Binding the strand surface of oyster partner of bursicon

An antibody approaching this site on partner of bursicon, a protein from the oyster family Ostreidae, meets strands and a nearby loop in which acidic, basic and nonpolar side chains lie close together. The chemical problem is to cover that mixed surface while compensating the polar groups that lose their water. All structures and binding outcomes here are computed predictions, not measurements.

The target sequence: MAKSGVFLTFLGVVVCVQGRLFRTSPETCSTERTEMDITRTLTVTHEGVLKTVDCVARVSVNECEGSCLSTASPNVHTYPDFKKDCKCCKEGRLVSRQIALQECYSNGVVLAGVQPTTSITEPADCDCFPCTN

The starting antibody Fv: VH: DVQLQESGPSLVKPSQTLSLTCSVTGDSVARALLSWIRKFPGNRLEYMGYVNYKGSTYYNPSLKSRISITRDTSKNQYYLDLNSVTTEDTATYYCANIFGRYWGQGTLVTVSA VL: DIVLTQSPATLSVTPGNSVSLSCRASQSIDNELHWYQQKSHESPRLLIKAANIRMSGIPSRFSGSGSGTDFTLSINSVETEDFGMYFCQQHWNSPRTFGGGTKLEIK

Co-folded model of the target and the binder:
């Protein structure tokens, strides 16, 4: 049962200084599988004729999920401002792979037997980066 | 032809839920992939998300905790709910098909106290 | 997120002259870029899909080109009804994103 307040002991000491000796939980920023709908516009040959089609697919992809260590600490040179180091779990290296498109439309009508492939880009790993630009 | 029209309140108070309806008429409507897009003051457009013909949704991660897109296929209506709005959610809201060919006329929603 | 940078932000032109609008992507998006026009008090209208496919009913003075990261919308012999906002939009990856727009205005 934790107190809702934070105490200050010295001028310039940040609210979050509670004698952290060990991290009780590590950063857990990693890839997680999720489903994503993608769309593509392609030219395909259908019944001997080139057609422009709009295609959709629902694919399983990696996304970044998890938590990162963020800190706010006092700074004697910028008192009373706090030095903030906010980090967010974001994409690191990106990779591409081929997937099959599931439904393709020409003029609003689905074309049977038309399942071309396309590439998607997804994170191969995730890291903690600054939360802003 | 396909016609889309947004409806809903033009004024919403901060912290409340913005709720809009897109009514779809015309042929081929039951299989339309319907999306919501908004345009902020200053002409910035944001793609909010969509719902597919099976009712599965995709949401822009920037809105993921606040947005819900649903549908009623028997009425050919699609719904946007945006929770916990602030003045920064003031925008013109559009429904459109996912391929961008058909758009509603847009509805301005102002969020203010 | 894939950032689309449109330039110039504003383009002043005398009707009859030709213009080019630029859209640059922060990573390759192949040809999966749309061009929209939005006139005052109207909804966006899809002009060009997949970089260079002009939609039915769009005048032939509009054309699109480019692939990868650099895309151009060209308007030959601008007419008075062409003034308004122009946006590019990518659908290569989620989330789909729009460029910041180019305002085409009368000189």
């Amino acid at each position: 049962m934790a107190k809702s307040g934070v105490f200050l002991t010295f001028l310039g000491v940040v609210v979050c200084v509670q004698g952290r000796l060990f991290r009780t939980s590590p950063e857990t920023c990693s890839t997680e599988r999720t489903e994503m709908d993608i769309t593509r516009t392609l030219t395909v040959t259908h019944e001997g004729v080139l057609k422009t089609v709009d295609c959709v697919a629902r694919v399983s992809v990696n996304e970044c999920e998890g938590s990162c260590l963020s800190t706010a600490s006092p700074n004697v040179h910028t008192y009373p401002d706090f030095k903030k180091d906010c980090k967010c779990c974001k994409e690191g290296r990106l990779v591409s792979r081929q997937i099959a498109l599931q439904e393709c439309y020409s003029n609003g009508v689905v074309l049977a037997g038309v399942q071309p492939t396309t590439s998607i880009t997804e994170p191969a790993d995730c890291d903690c980066f600054p939360c802003t630009n | 032809d396909v016609q889309l029209q947004e409806s809903g309140p033009s004024l919403v108070k901060p912290s409340q839920t913005l709720s809009l309806t897109c009514s779809v008429t015309g042929d081929s409507v039951a299989r339309a992939l319907l999306s919501w897009i908004r345009k902020f003051p200053g002409n910035r457009l944001e793609y909010m998300g969509y719902v597919n013909y099976k009712g599965s949704t995709y949401y822009n991660p920037s809105l993921k905790s606040r947005i819900s897109i649903t549908r009623d296929t028997s009425k050919n209506q699609y719904y946007l709910d945006l929770n916990s709005v602030t003045t920064e959610d003031t925008a013109t809201y559009y429904c459109a098909n996912i391929f961008g060919r058909y758009w509603g006329q847009g509805t301005l929603v102002t969020v203010s106290a | 997120d894939i950032v689309l940078t449109q330039s110039p932000a504003t383009l002043s032109v005398t009707p009859g002259n030709s213009v080019s609008l630029s859209c640059r992507a922060s990573q390759s998006i192949d040809n999966e870029l749309h061009w929209y026009q939005q006139k005052s008090h109207e909804s966006p209208r899809l002009l060009i899909k997949a970089a260079n496919i002009r939609m039915s009913g769009i005048p032939s003075r509009f054309s699109g080109s480019g692939s990868g990261t650099d895309f151009t919308l060209s308007i030959n012999s601008v007419e008075t009804e062409d003034f308004g906002m122009y946006f590019c939009q990518q659908h290569w990856n989620s989330p789909r994103t729009f460029g910041g727009g180019t305002k085409l205005e009368i000189k």

Numbering runs sequentially along each chain. Antibody residues are marked VH or VL, and unmarked residues belong to the target. Each design is compared with its parent, the best design so far.

The first design combines VH Y50F with VL N31M. In the parent, VH Y50 in CDR-H2 lies against D37 and hydrogen bonds to it, while VL N31 in CDR-L1 only grazes T41. Predicted binding is essentially unchanged, and the parent stays. The phenylalanine still meets D37 without the hydrogen bond, and the methionine finds no stable partner, suggesting that the hydroxyl matters little here.

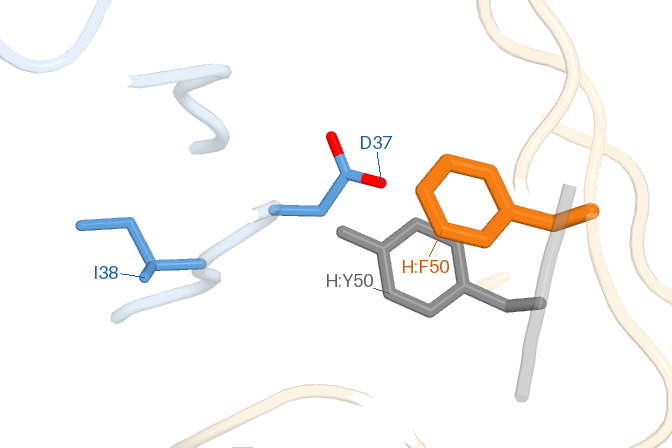
VH Y50F beside target D37 and I38, with the old side chain gray, the new one orange and target residues blue. Only one of the repeated predictions is pictured each time, with dashes for its possible hydrogen bonds; a bond that most other predictions lack is treated as absent in the text.

Next come VH F99R and VL A50N. VH F99 in CDR-H3 rests on T39, D54, V56 and Y105, and VL A50 in CDR-L2 sits against T41. The modelled interface deteriorates sharply, and both mutations are dropped. No reliable binding arrangement emerges, so new contacts cannot be read. A charge on a partly nonpolar patch could be costly, as could crowding at T41.

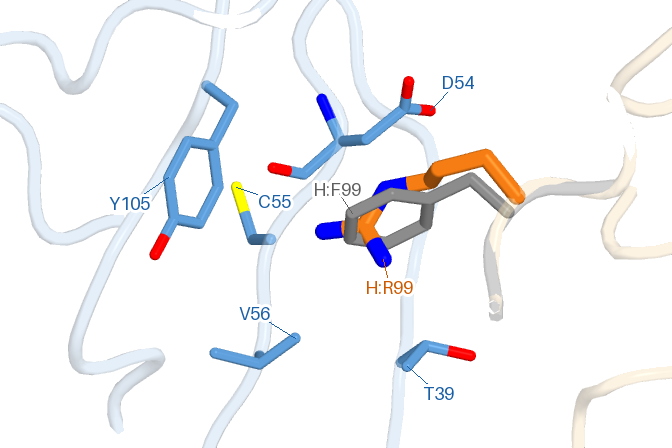
VH F99R laid onto the parent's pose, with target T39, D54, C55, V56 and Y105.

VH S56D/VL R96F alters a CDR-H2 serine that brushes R58 and a CDR-L3 arginine that hydrogen bonds to T39. This design is predicted to bind much more tightly and becomes the parent. The aspartate remains marginal, but VL F96 lies against D37 and T39, and backbone-to-backbone hydrogen bonds appear from VL H91 to T39 and VL S94 to D37. The ring plausibly helps CDR-L3 settle along the target strand, although the mutations are not tested separately.

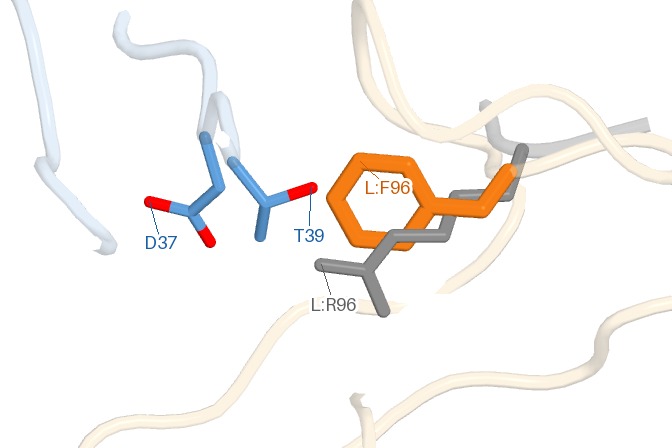
VL R96F with target D37 and T39, the old binder laid onto the new pose.

VH L33R/VL S94R replaces a CDR-H1 leucine touching V56 and Y105 and a serine that now hydrogen bonds to the D37 backbone. The pair is expected to reduce affinity greatly and is discarded. The model cannot place the antibody with confidence. Either long, charged side chain might disturb a close fit.

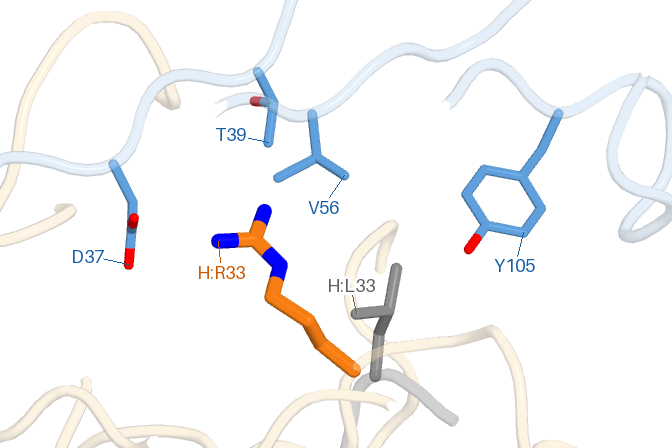
VH L33R laid onto the parent's pose, with target D37, T39, V56 and Y105.

In VL N31G/A50Q, both mutations fall near T41, which the asparagine skims and the alanine contacts directly. Predicted binding is far weaker, so the parent stands. Again there is no trustworthy arrangement to inspect. Both designs that enlarge VL A50 fare badly, hinting at limited room, but each carries a second mutation.

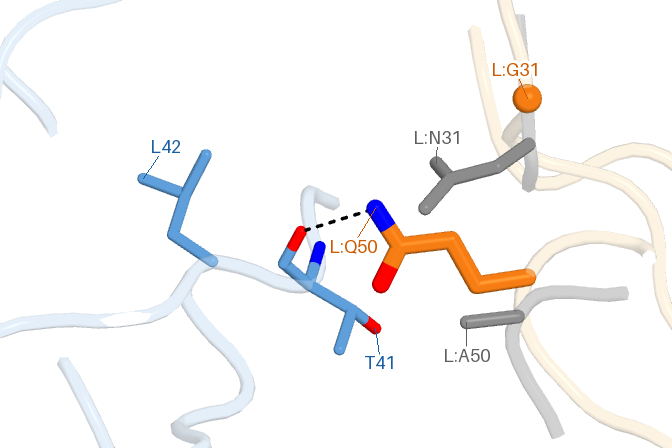
VL A50Q and VL N31G near target T41 and L42.

VL K49N/H91L changes a framework lysine that forms a salt bridge with D54 and a histidine that hydrogen bonds to T39 through both backbone and side chain. The modelled interface deteriorates, and neither mutation is kept. The asparagine hardly reaches D54, and the leucine retains only the backbone bonds. VH R101 takes up a salt bridge with D54, apparently without making good the losses.

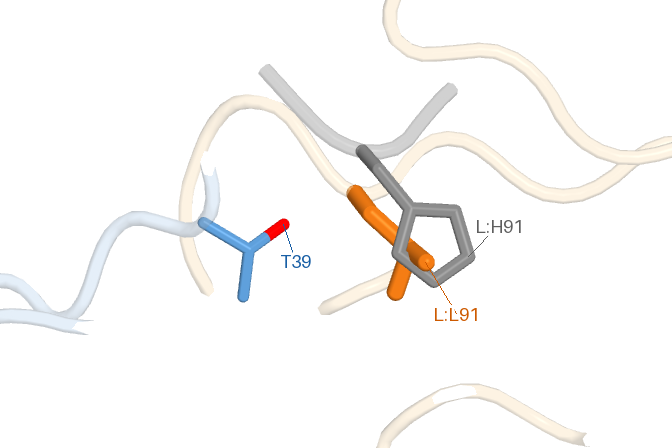
VL H91L beside target T39.

VL H91L/W92K pairs the same histidine replacement at T39 with mutation of a CDR-L3 tryptophan that lies against R40 and bonds to it through its backbone. This design is predicted to bind more weakly and is set aside. The backbone bonds survive, but the lysine brings a positive charge close to R40. Repulsion is a reasonable explanation, though the leucine, shared with the previous design, may contribute.

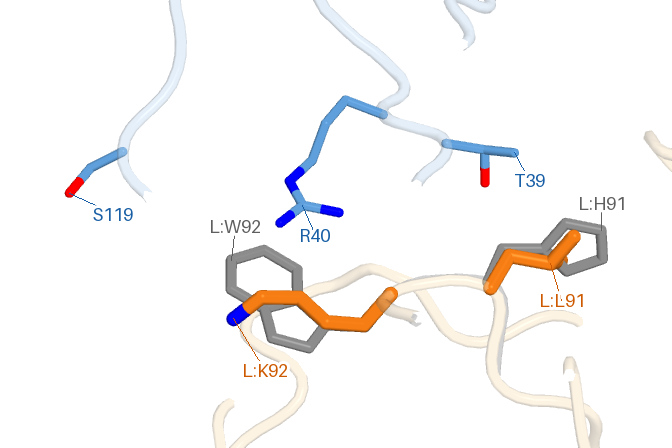
VL W92K and VL H91L with target T39, R40 and S119.

VH F99L/VL W92Y mutates the phenylalanine now touching T39, D54 and Y105 and the tryptophan against R40. Expected affinity stays about level, leaving the parent in place. The tyrosine preserves the R40 contacts, while the leucine reaches only D54. Elsewhere, VH N52 gains a hydrogen bond to E103 and VL F96 loses touch with T39, so gains and losses may cancel.

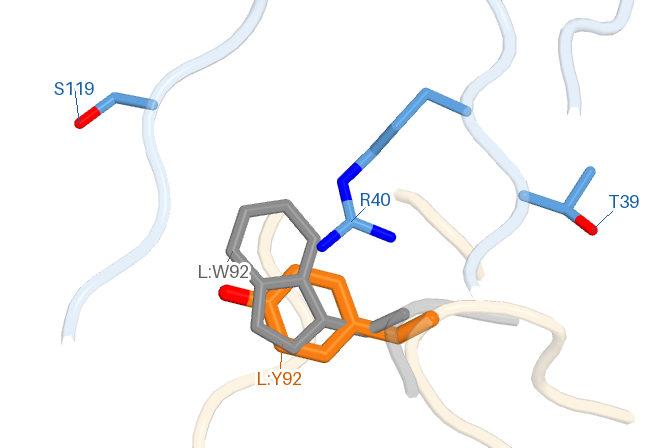
VL W92Y with target T39, R40 and S119.

With VH Y50F/VL F96L, the residues changed are the tyrosine bonded to D37 and the phenylalanine spanning D37 and T39. The combination is predicted to diminish binding severely and is not retained. VH F50 still touches D37, but the leucine makes no lasting contact, and the backbone-to-backbone bonds from VL H91 and VL S94 disappear. Since VH Y50F was tolerated in an earlier background, loss of the VL ring is the likelier cause.

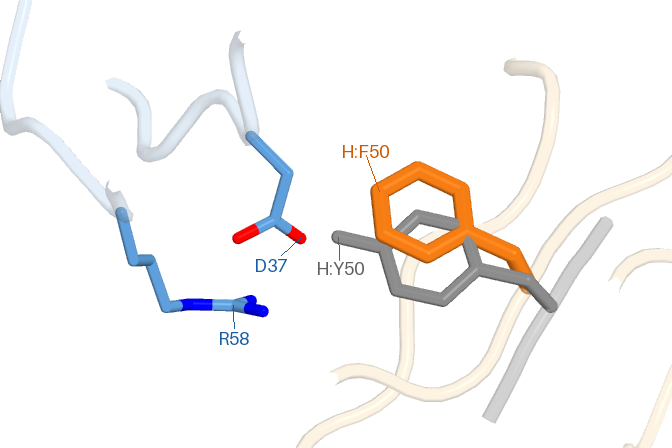
VH Y50F with target D37 and R58.

VH L33G/Y50W removes the side chain that meets V56 and Y105 and enlarges the one bonded to D37. The modelled interface is about as good as before, and the parent is unchanged. Glycine contributes no steady contact, while tryptophan keeps a hydrogen bond to D37 and extends to V56. The larger ring may cover some of the surface that the leucine vacates.

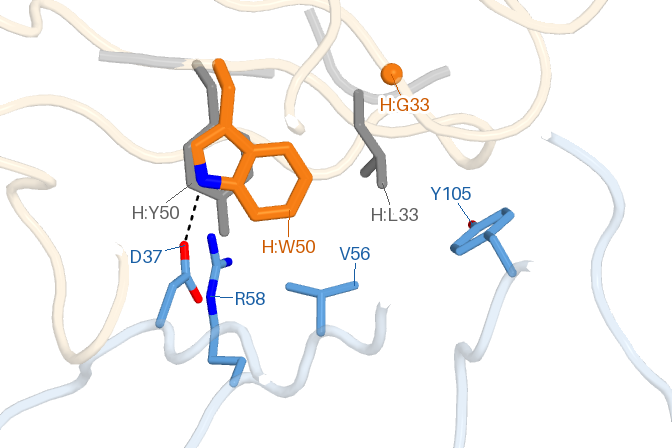
VH Y50W and VH L33G with target D37, V56, R58 and Y105.

VH G100H/VL W92Y joins mutation of a CDR-H3 glycine that has no stable target contact to the earlier replacement of the tryptophan at R40. The pair is expected to enhance affinity, and both mutations pass into the new parent. Tyrosine maintains the R40 contacts, and the histidine has no consistent partner. VH R31 gains a backbone bond with V110 and VH N52 bonds to E103, while the VL H91 side chain loses its bond to T39. The benefit may be indirect, since contacts at the mutated positions do not explain it.

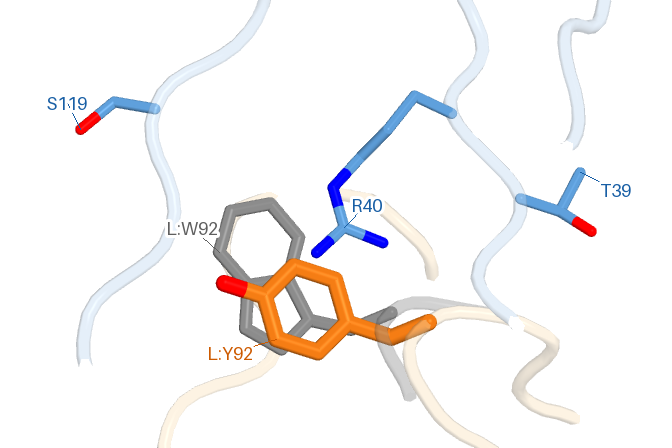
VL W92Y beside target T39, R40 and S119.

VH D27Y/VL S94N changes a CDR-H1 aspartate at the fringe of G108 and V109 and the serine bonded to the D37 backbone. Predicted binding hardly moves, so neither is adopted. The tyrosine settles against V109, and the asparagine keeps the backbone pairing with D37 but lacks the serine's side-chain bond. Added contact at the loop may simply offset a loss at the strand.

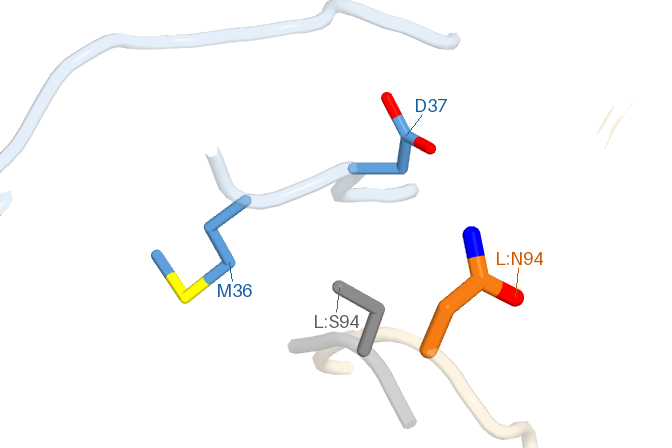
VL S94N with target M36 and D37.

VH D27N/N52D mutates that same peripheral aspartate along with the CDR-H2 asparagine that hydrogen bonds to E103. The design is predicted to bind more weakly, and the parent is retained. VH N27 stays peripheral, VH D52 disengages, and VH R31 loses its hold on V109 and V110. Turning a hydrogen bond donor into a carboxylate beside a glutamate probably introduces repulsion.

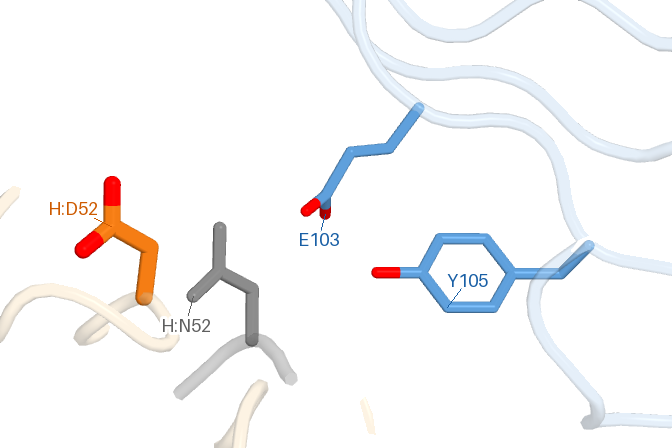
VH N52D with target E103 and Y105.

VH D56S/VL H91G restores the original serine at a position without steady contact and removes the histidine side chain resting on T39. This is predicted to boost binding, and the design becomes the parent. Glycine keeps the backbone pairing with T39 and adds another backbone bond to it, while VH Y50 and VH F99 reach V56 and VH N97 bonds to the G108 backbone. Less bulk may permit a closer approach, consistent with the weaker predictions for leucine here, though the serine could share the credit.

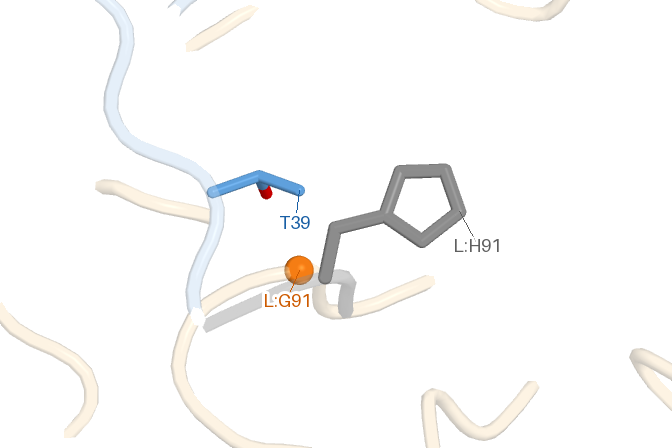
VL H91G beside target T39.

VH F99Y/VL S94R alters the ring lying on D54, V56 and Y105 and the serine paired with D37. The modelled interface deteriorates markedly, and both mutations are rejected. The tyrosine contacts T39 and D54 but leaves V56 and Y105. The arginine forms a salt bridge with D37, yet also approaches the positive R58. Lost nonpolar contact and charge repulsion could each outweigh the new bridge.

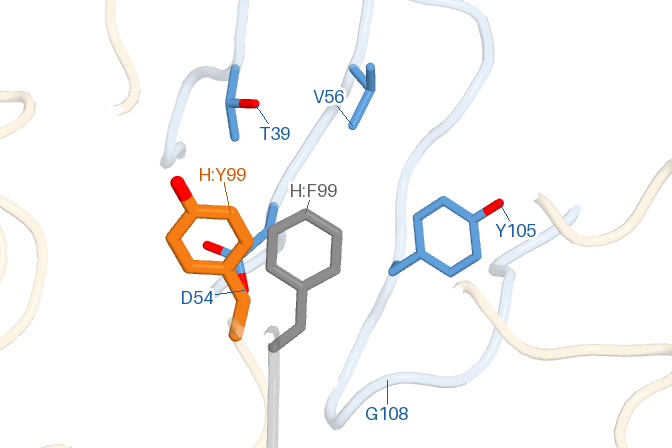
VH F99Y with target T39, D54, V56, Y105 and G108.

VH L33M/VL F96V replaces the leucine on V56 and Y105 and the phenylalanine on D37 and T39. Expected affinity falls steeply, so the parent holds. The antibody shifts, methionine retains only V56, valine makes no steady contact, and VH R31 leaves V109 and V110. As with leucine at VL 96, a smaller aliphatic side chain seems unable to stand in for the ring, although the methionine may also matter.

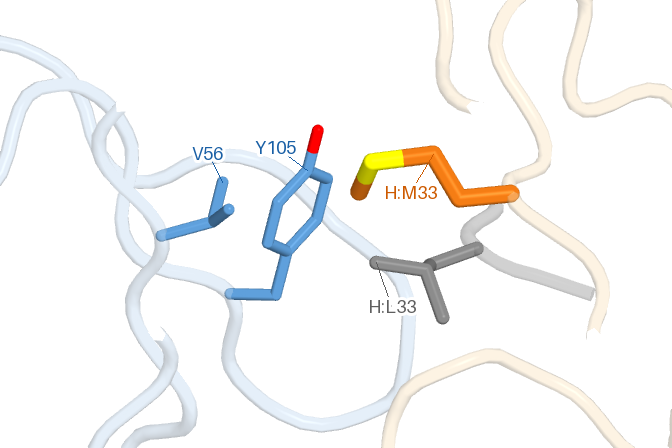
VH L33M with target V56 and Y105, the old binder laid onto the new pose.

The best design overall carries VH G100H and VL H91G/W92Y/R96F. It has a confidently modelled interface, in which VH H100 touches N107, and is predicted to bind much more tightly than the starting antibody.

Its sequence: VH: DVQLQESGPSLVKPSQTLSLTCSVTGDSVARALLSWIRKFPGNRLEYMGYVNYKGSTYYNPSLKSRISITRDTSKNQYYLDLNSVTTEDTATYYCANIFHRYWGQGTLVTVSA VL: DIVLTQSPATLSVTPGNSVSLSCRASQSIDNELHWYQQKSHESPRLLIKAANIRMSGIPSRFSGSGSGTDFTLSINSVETEDFGMYFCQQGYNSPFTFGGGTKLEIK

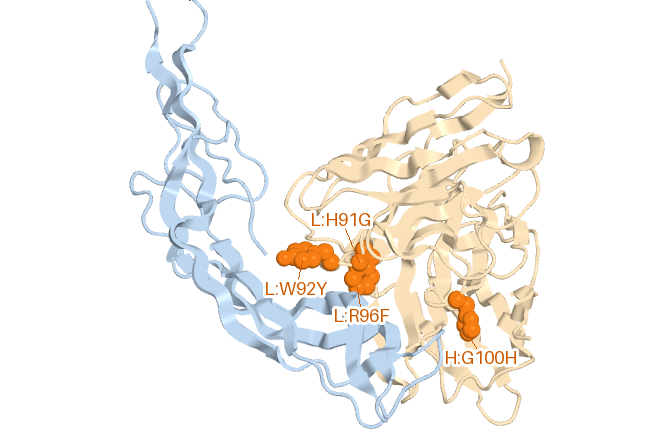
The whole final complex, with the target pale blue, the binder pale orange and side chains that differ from the start as orange spheres.

The predictions favor a CDR-L3 that hydrogen bonds through its backbone along target D37 to R40, with glycine at VL 91, an aromatic ring at VL 92 against R40, a small polar residue at VL 94 and phenylalanine at VL 96. Nearby, they favor keeping VL A50 small against T41 and VL K49 paired with D54. On VH, they favor nonpolar cover for V56 and Y105 from VH L33 and VH F99, an aromatic residue at VH 50, a neutral donor at VH 52 for E103, and the VH R31 backbone bond to V110, which appears in the design introducing VH H100.

Because the mutations come in pairs, these preferences remain inferences. The predictions discourage positive charge near R40 or R58, negative charge beside E103, arginine on the V56 and Y105 patch, a hydroxyl on the VH 99 ring, and a smaller aliphatic residue at VL 96.